# Tuning a minibinder against a Nocardia methyltransferase

The target is an S-adenosyl methyltransferase from Nocardia: MCGMTDDVALDVNQPSKARIYDYFLGGKDNYPSDRAAAAQVEKAFPNIRRAARENRNFMVKATKFLAGERGIRRFLDLGTGIPTAPNLHQVVHEIQPESRIVYVDNDPVVLAHAQAFGSLDGTAEGLVDFLNIDLTDIDRLIESEEFRNLLDEPVAVSCFGILHFFPDPVPYTIVDKIMAAVPSGSYLSITHATPDLNPALAEVGEVYRSNKMDAFPRTHAEISHFFRDLELIEPGVVVSRVWPTPDETPAGEVGNAKTAAELDAEIAFFCGMARKP

The starting design is a 94-residue minibinder: SEVEEIFGEDDEDFEIFKKVFNRKSMKKLYKRLVEAFKKKDREEVYEVVDEMIEEAYKFFKKQGFSDDEVNDLMFKFLKEVFKRAKKEVREEEQ

Folding the sequences together gives this model.
């Protein structure tokens, strides 16, 4: 029996979801295997880089809303991704400098860079924690000291571009258990890839799976189900460009302008935010 | 010693962390990291950290640890290394 098992998370010849995402954002923390897989994704969905930037834009908008308008001072970020400025804690600390943030990811590359970046940017010790936890073992997160230390106030839980990497029923279990464990008045924010806005996302899912990476884009109804027991913030489960209010479309561009459907197809994910009653 | 300042002699992983940190390649990477922190050179920080990850991962896998154990050890090791590098930069600025 081989004394070493395969560890695809650190195998530079096996593409990883986080390194592919980093590539789409213009980052340098990726390998030739990631770039080859990214090229396959980009062929199936040419606007993937626009979609990646829109996911980041939603993180910033949602975080500013939560830290600012809703006064949230406890943040849990699930499936954090490779650090690209502005990071969630940087956005939060500009508004609420004493807020506590817990980042969770099972990718040691992500966490090592996040730890180094936190050290570099002078983040106050004890305000930002990093947990190397596989979300399929959600009880480890719930039992952790770092998670329990968030529970003295309402918690903003974020799942940005992560839940579509889990097969049913796993992402619902993750969300349901976390939201049951946080106080009343806590929030859940999600972005999730969908074929409803662009059928190319089904092919993107197949490209990921052909590269040994689980990926399951979901319908509006399936994404809405994450929020079924929560109070959705208007306008509900929508494309990011209309959250929390629609972007203006220049009035003089109708003849050559992209329609709403065409813009939504370039984004190809829904977002939503809800409060735990 | 330098290792003892970083990891604490009573840590149950102290001996294995001592071994990986005392590798010549890792000590060179540590010096690069301190310089990158001083310059606030984010691109160099990413490059050094990638090389540190590769070195630490290969070392722990060779010792026969499981994937979960390797992730845990690497996370603990690097956390203390980065913390020490930040402290060293502050002390040199004083």
């Amino acid at each position: 029996m081989c004394g070493m098992t395969d560890d695809v998370a650190l195998d530079v010849n096996q593409p990883s979801k986080a390194r592919i995402y980093d590539y789409f954002l213009g980052g340098k923390d990726n390998y030739p295997s990631d770039r080859a897989a990214a090229a396959q994704v980009e062929k199936a969905f040419p606007n993937i880089r626009r979609a990646a930037r829109e996911n980041r834009n939603f993180m910033v908008k949602a975080t500013k809303f939560l830290a600012g308008e809703r006064g949230i001072r406890r943040f849990l970020d699930l499936g954090t991704g490779i650090p690209t400025a502005p990071n969630l804690h940087q956005v939060v600390h500009e508004i609420q400098p004493e807020s506590r943030i817990v980042y969770v990811d099972n990718d040691p590359v992500v966490l090592a860079h996040a730890q180094a970046f936190g050290s570099l940017d002078g983040t106050a010790e004890g305000l930002v924690d990093f947990l190397n936890i596989d979300l399929t073992d959600i009880d480890r997160l719930i039992e952790s000291e770092e998670f329990r230390n968030l529970l003295d106030e309402p918690v903003a839980v974020s799942c940005f571009g992560i839940l579509h990497f889990f097969p049913d029923p796993v992402p619902y279990t993750i969300v349901d258990k976390i939201m049951a464990a946080v106080p009343s008045g806590s929030y859940l924010s999600i972005t999730h890839a969908t074929p409803d806005l662009n059928p190319a996302l089904a092919e993107v899912g197949e490209v990921y799976r052909s590269n040994k990476m689980d990926a399951f884009p979901r319908t509006h109804a399936e994404i809405s189900h994450f929020f079924r027991d929560l109070e959705l913030i208007e306008p509900g489960v929508v494309v990011s460009r209309v959250w929390p209010t629609p972007d203006e479309t220049p009035a003089g561009e109708v003849g050559n302008a992209k329609t709403a459907a065409e813009l939504d197809a370039e984004i190809a994910f829904f977002c939503g935010m809800a409060r735990k009653p | 010693s330098e290792v003892e300042e970083i990891f604490g002699e009573d840590d149950e992983d102290f001996e294995i962390f001592k071994k990986v940190f005392n590798r010549k390649s890792m000590k060179k990477l540590y010096k690069r990291l301190v310089e990158a922190f001083k310059k606030k050179d984010r691109e160099e920080v990413y490059e050094v950290v990638d090389e540190m990850i590769e070195e630490a991962y290969k070392f722990f896998k060779k010792q026969g640890f499981s994937d979960d154990e390797v992730n845990d050890l690497m996370f603990k090791f690097l956390k203390e290394v980065f913390k020490r590098a930040k402290k060293e930069v502050r002390e040199e600025e004083q």

The site centers on a helical stretch of the target from P108 to L120, flanked by residues near its N-terminus and a loop carrying D29. The binder meets it mainly with helices 4 and 5. All structures and binding effects described here are computed predictions, not measurements. Each step is compared with the baseline, the best design so far.

## F37H/V45D

Does F37H/V45D make this a weaker binder? Yes, it is predicted to be far weaker, and the starting design stays.

In the baseline, F37 on binder helix 3 rests against target S119 and L120, while V45 on helix 4 grazes target A116 and L120. The variant cannot be placed reliably on the target. Polar or charged groups probably suit this greasy patch poorly, though either substitution could be responsible.

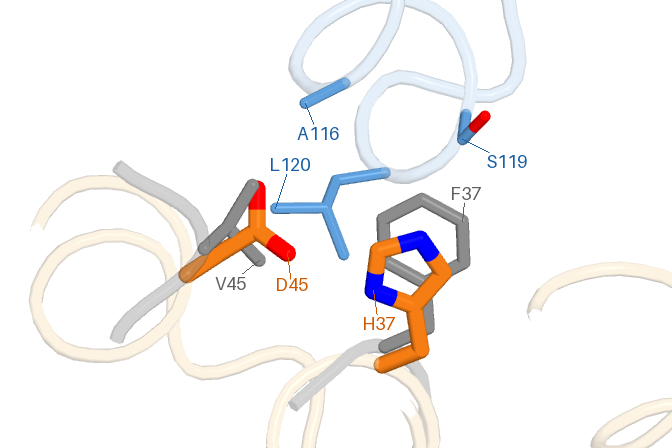
F37H/V45D near target A116, S119 and L120, with old side chains in gray, new ones in orange and target residues in blue. Here and below, any dashes link polar atoms that lie close in one sampled model; only those that persist from model to model count as bonds in the text.

## D41N

Would D41N help or hurt the interaction? Neither, really, in the prediction, so it is not kept. This binder loop position makes no lasting target contact as aspartate or asparagine, which may be why its charge matters little.

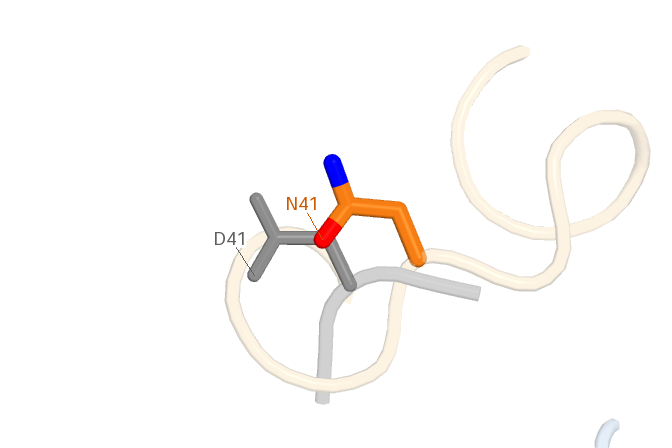
D41N, with no target residue close enough to draw.

## G8K

Does the G8K variant bind more tightly than the baseline? No, predicted binding is essentially unchanged, and glycine stays. Neither residue engages the target steadily from this binder loop. Elsewhere, binder F37 loses touch with target L120 at no apparent cost.

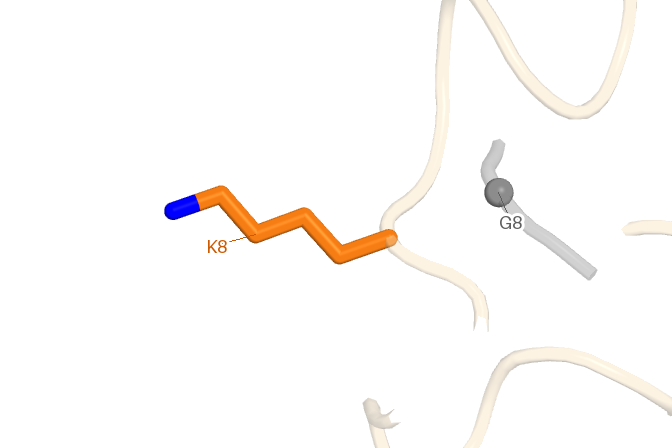
G8K, with no target residue within drawing range.

## D67Q

Does D67Q give the target a stronger partner? Yes, the modelled partner is stronger, and D67Q joins the baseline.

On binder helix 5, the aspartate only brushes target T5 and D6, and the glutamine only brushes target D7. Binder V49 also loses contact with target A112. These contacts do not explain the gain, although removing a negative charge near the target's aspartates may ease repulsion.

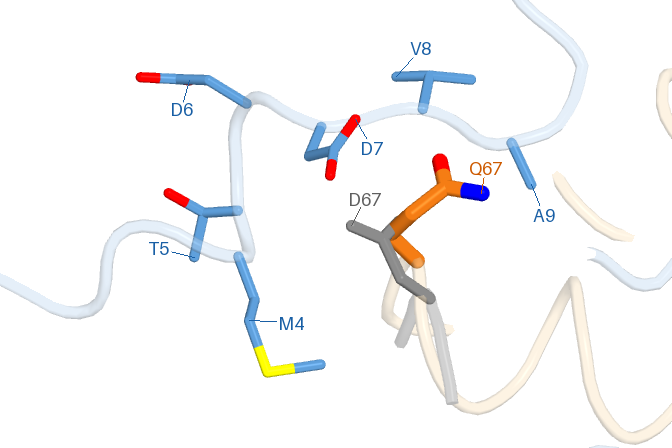
D67Q beside target residues M4 through A9.

## V49N/M74F

Does V49N/M74F leave affinity intact? No, predicted affinity drops, and the pair is discarded.

On binder helix 4, V49 sits against target H113, whereas asparagine meets target A116. On helix 5, M74 touches target L10 and P108, whereas phenylalanine touches P108 and V109. The whole binder shifts, losing contacts with target F117 and L120. A polar group in a packed position or a rigid ring replacing a flexible chain could each disturb the fit.

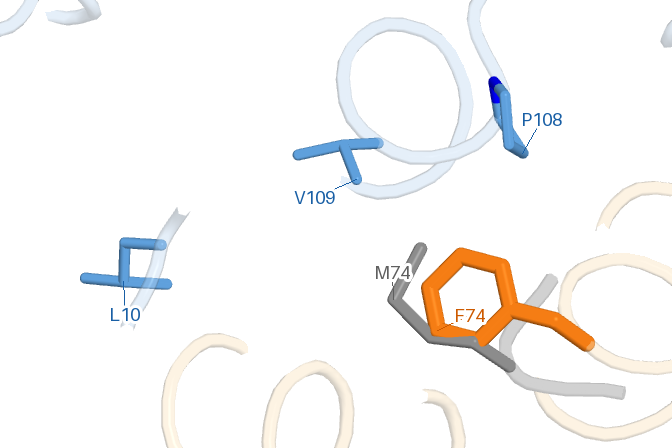
M74F with target L10, P108 and V109.

## R42L

Does R42L leave the target bound more firmly? No, less firmly in the prediction, so arginine stays.

R42, on binder helix 4, lies against target F117 and L120 and hydrogen-bonds to the backbone of target P83. Leucine keeps the packing but cannot make that bond. Binder Y46 picks up a bond to the same backbone, yet both it and binder V45 lose contact with target F117. Arginine's long stem and polar tip may help organize this corner.

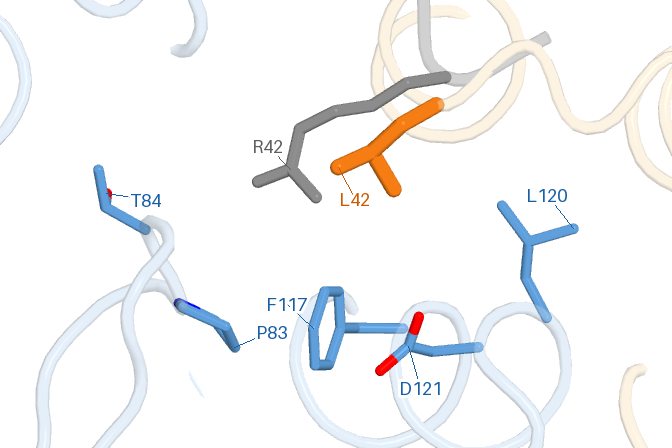
R42L with target P83, F117 and L120.

## F82L/K86L

Does F82L/K86L weaken the binder? Yes, computed binding is far weaker, and neither substitution is kept.

Both sit on binder helix 5. F82 spans target A112, Q115 and A116, while the smaller leucine misses A112. Position 86 touches target S119 as either residue, and binder F75 loses target Q115. Reduced aromatic coverage or the missing positive charge could matter, but the contact changes look modest for so large a drop.

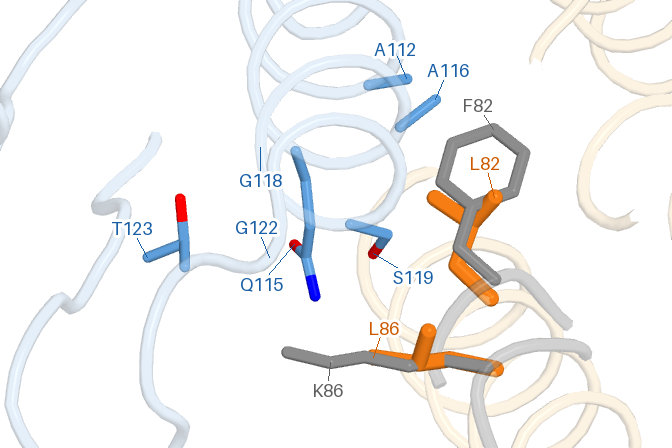
F82L/K86L with target A112, Q115, A116 and S119.

## R42K/K83R

Would R42K/K83R help or hurt? It is predicted to hurt badly, leaving the baseline as it is.

Both swaps preserve charge but change geometry. Lysine at binder position 42 keeps target F117 but loses L120 and the P83 backbone bond. On binder helix 5, K83 forms a salt bridge with target E125, while arginine finds no stable partner. Positive charge alone seems insufficient at one or both positions.

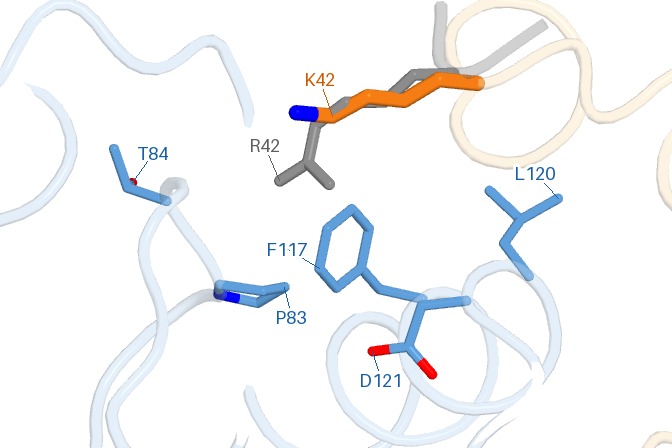
R42K with target P83, F117 and L120.

## Y46S/F75L

Does the Y46S/F75L variant bind more tightly than the baseline? Yes, it is predicted to, and both substitutions carry forward.

On binder helix 4, Y46 lies across target K28, D29, H113 and F117 and bonds to the K28 backbone. Serine trades that broad contact for hydrogen bonds to target D29 and H113.

On helix 5, F75 touches target L111, Q115, F130 and N132. Leucine nestles among target P108, L111, A112 and N132, and its backbone bonds to Q115. Smaller side chains may let the helices settle more snugly, but neither substitution can be credited alone.

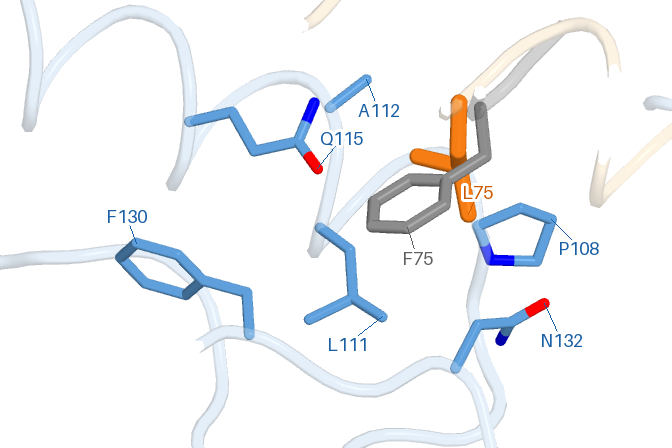
F75L among target P108, L111, A112, Q115, F130 and N132.

## Y57T

Does Y57T give the target a stronger partner? No, an equivalent one by prediction, so tyrosine remains. From binder helix 4, the ring leans on target V8 and A9, whereas threonine makes no persistent contact. That packing appears dispensable.

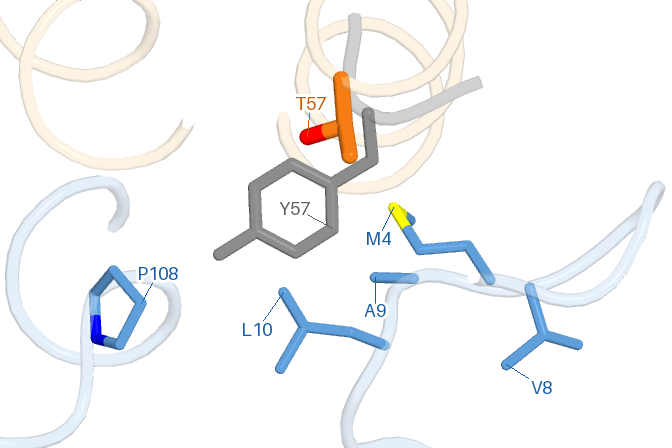
Y57T near target V8, A9 and L10.

## L75A

Does L75A leave affinity intact? No, computed affinity falls sharply, and leucine stays.

On binder helix 5, alanine gives up leucine's contacts with target P108, L111, A112 and N132, and the bond to Q115 fades to a glancing touch. Binder S46 also loses its bond to target H113. A methyl group is probably too small to fill this largely hydrophobic space.

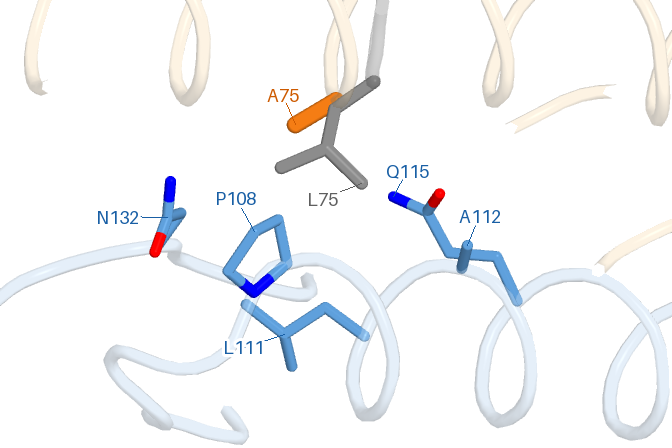
L75A with target P108, L111, A112, Q115 and N132.

## R42M/M74I

Is the target held more firmly with R42M/M74I? No, far less firmly as modelled, so the pair is dropped.

Methionine at binder position 42 touches target F117 and L120 but lacks arginine's bond to P83. Binder position 74 switches from target P108 to L10. Binder S46 and D50 lose their respective bonds to target H113 and Y31, and D50 ends up near the like-charged target D29. Disruption of this polar network may explain the loss, whichever substitution causes it.

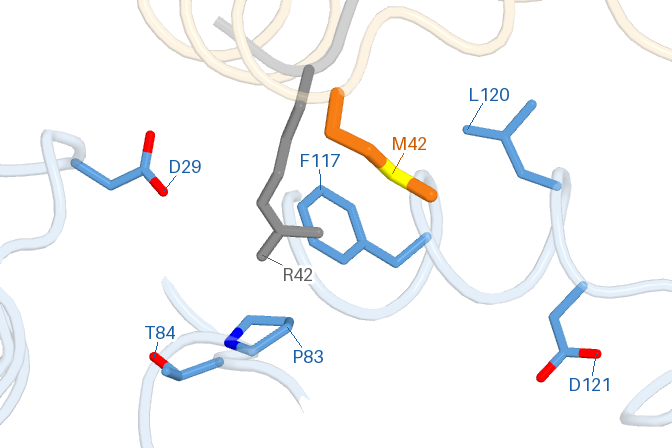
R42M with target D29, P83, F117 and L120.

## R42Y/K58Q

Does R42Y/K58Q make a weaker binder? Yes, predicted binding is weaker, and the baseline holds.

Tyrosine at binder position 42 also covers target F117 and L120 without bonding to P83. Binder S46 and D50 lose the same bonds as in the previous step, and D50 again nears target D29. Position 58, further along binder helix 4, only skims the target before and after, making R42Y the likelier, though unproven, cause.

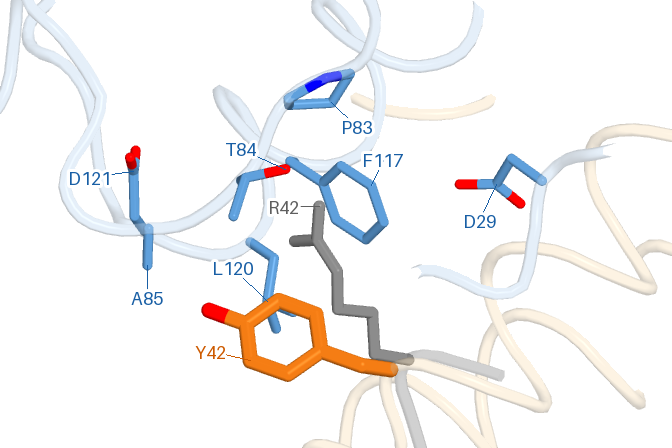
R42Y with target D29, P83, F117 and L120.

## D72Q

Would D72Q help or hurt the interaction? It is predicted to help, and it enters the baseline.

On binder helix 5, aspartate scarcely reaches target N132. Glutamine hydrogen-bonds to both the side chain and the backbone of that residue, probably because it is longer and its amide can donate as well as accept. Binder K86 also gains a bond to the backbone of target L120.

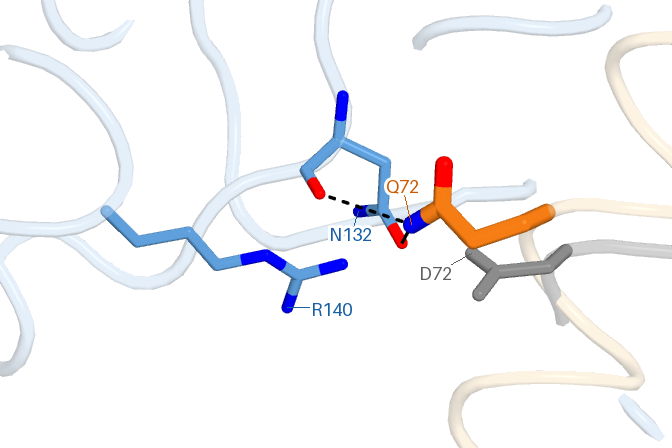
D72Q with target N132 and R140.

## K58H

Does the K58H variant bind more tightly? No, computed binding is about the same, so lysine stays. Neither side chain holds a target contact from this spot on binder helix 4, consistent with a tolerant position.

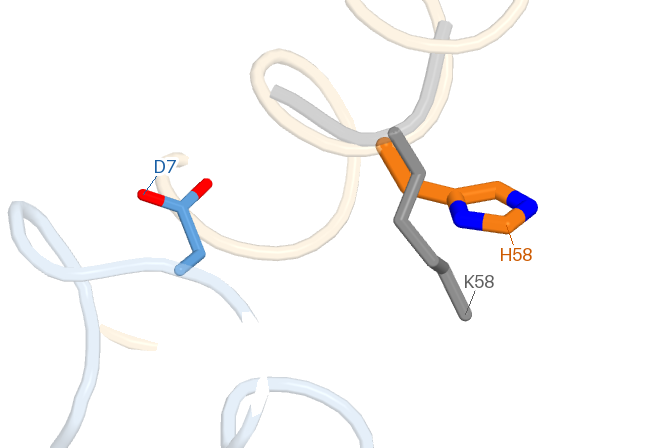
K58H near target D7.

## E54K

Does E54K offer the target a stronger partner? No, the prediction is an equivalent one, and glutamate remains. On binder helix 4, a hydrogen bond to the backbone of target L10 gives way to packing against that residue. One contact may offset the other, despite the reversed charge.

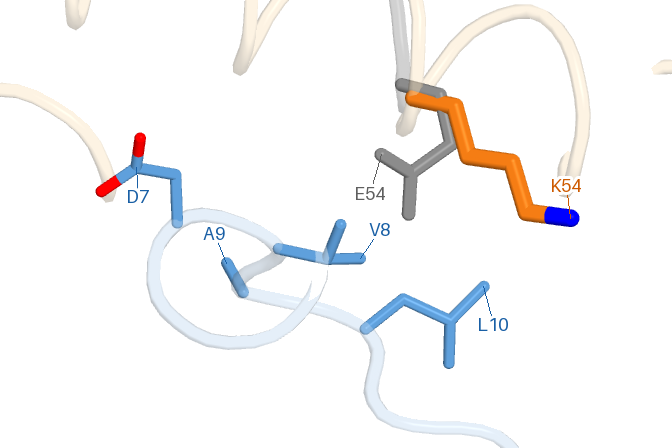
E54K with target D7, V8, A9 and L10.

## What this target wants from a binder

The best design carries Y46S/D67Q/D72Q/F75L and is predicted to bind far better than the start: SEVEEIFGEDDEDFEIFKKVFNRKSMKKLYKRLVEAFKKKDREEVSEVVDEMIEEAYKFFKKQGFSQDEVNQLMLKFLKEVFKRAKKEVREEEQ

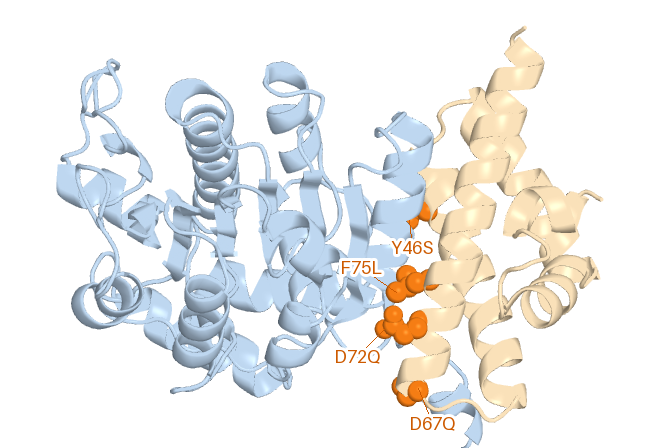
The final complex, with the target in pale blue, the binder in pale orange and the substituted side chains as orange spheres.

The predictions favor a hydrophobic face along the target's P108 to L120 stretch, supplied by binder F37, V45, V49, I53, M74, L75 and F82. The clearest size requirement is at position 75, where leucine does far better than alanine.

Around that face, they favor well-placed polar groups: binder S46 and D50 toward target D29, Y31 and H113, glutamine at 72 toward target N132, and neutral glutamine over aspartate at 67. Arginine is preferred at binder position 42. Every variant replacing it fares worse, although its bond to target P83 is absent from the final model and may not be the whole reason.

Binder positions 8, 41, 54, 57 and 58 tolerate the single substitutions tried. On evidence from paired changes only, the predictions argue against adding polar residues to the hydrophobic face, or replacing binder M74, F82, K83 or K86 on the assumption that a similar charge or a greasy side chain will do.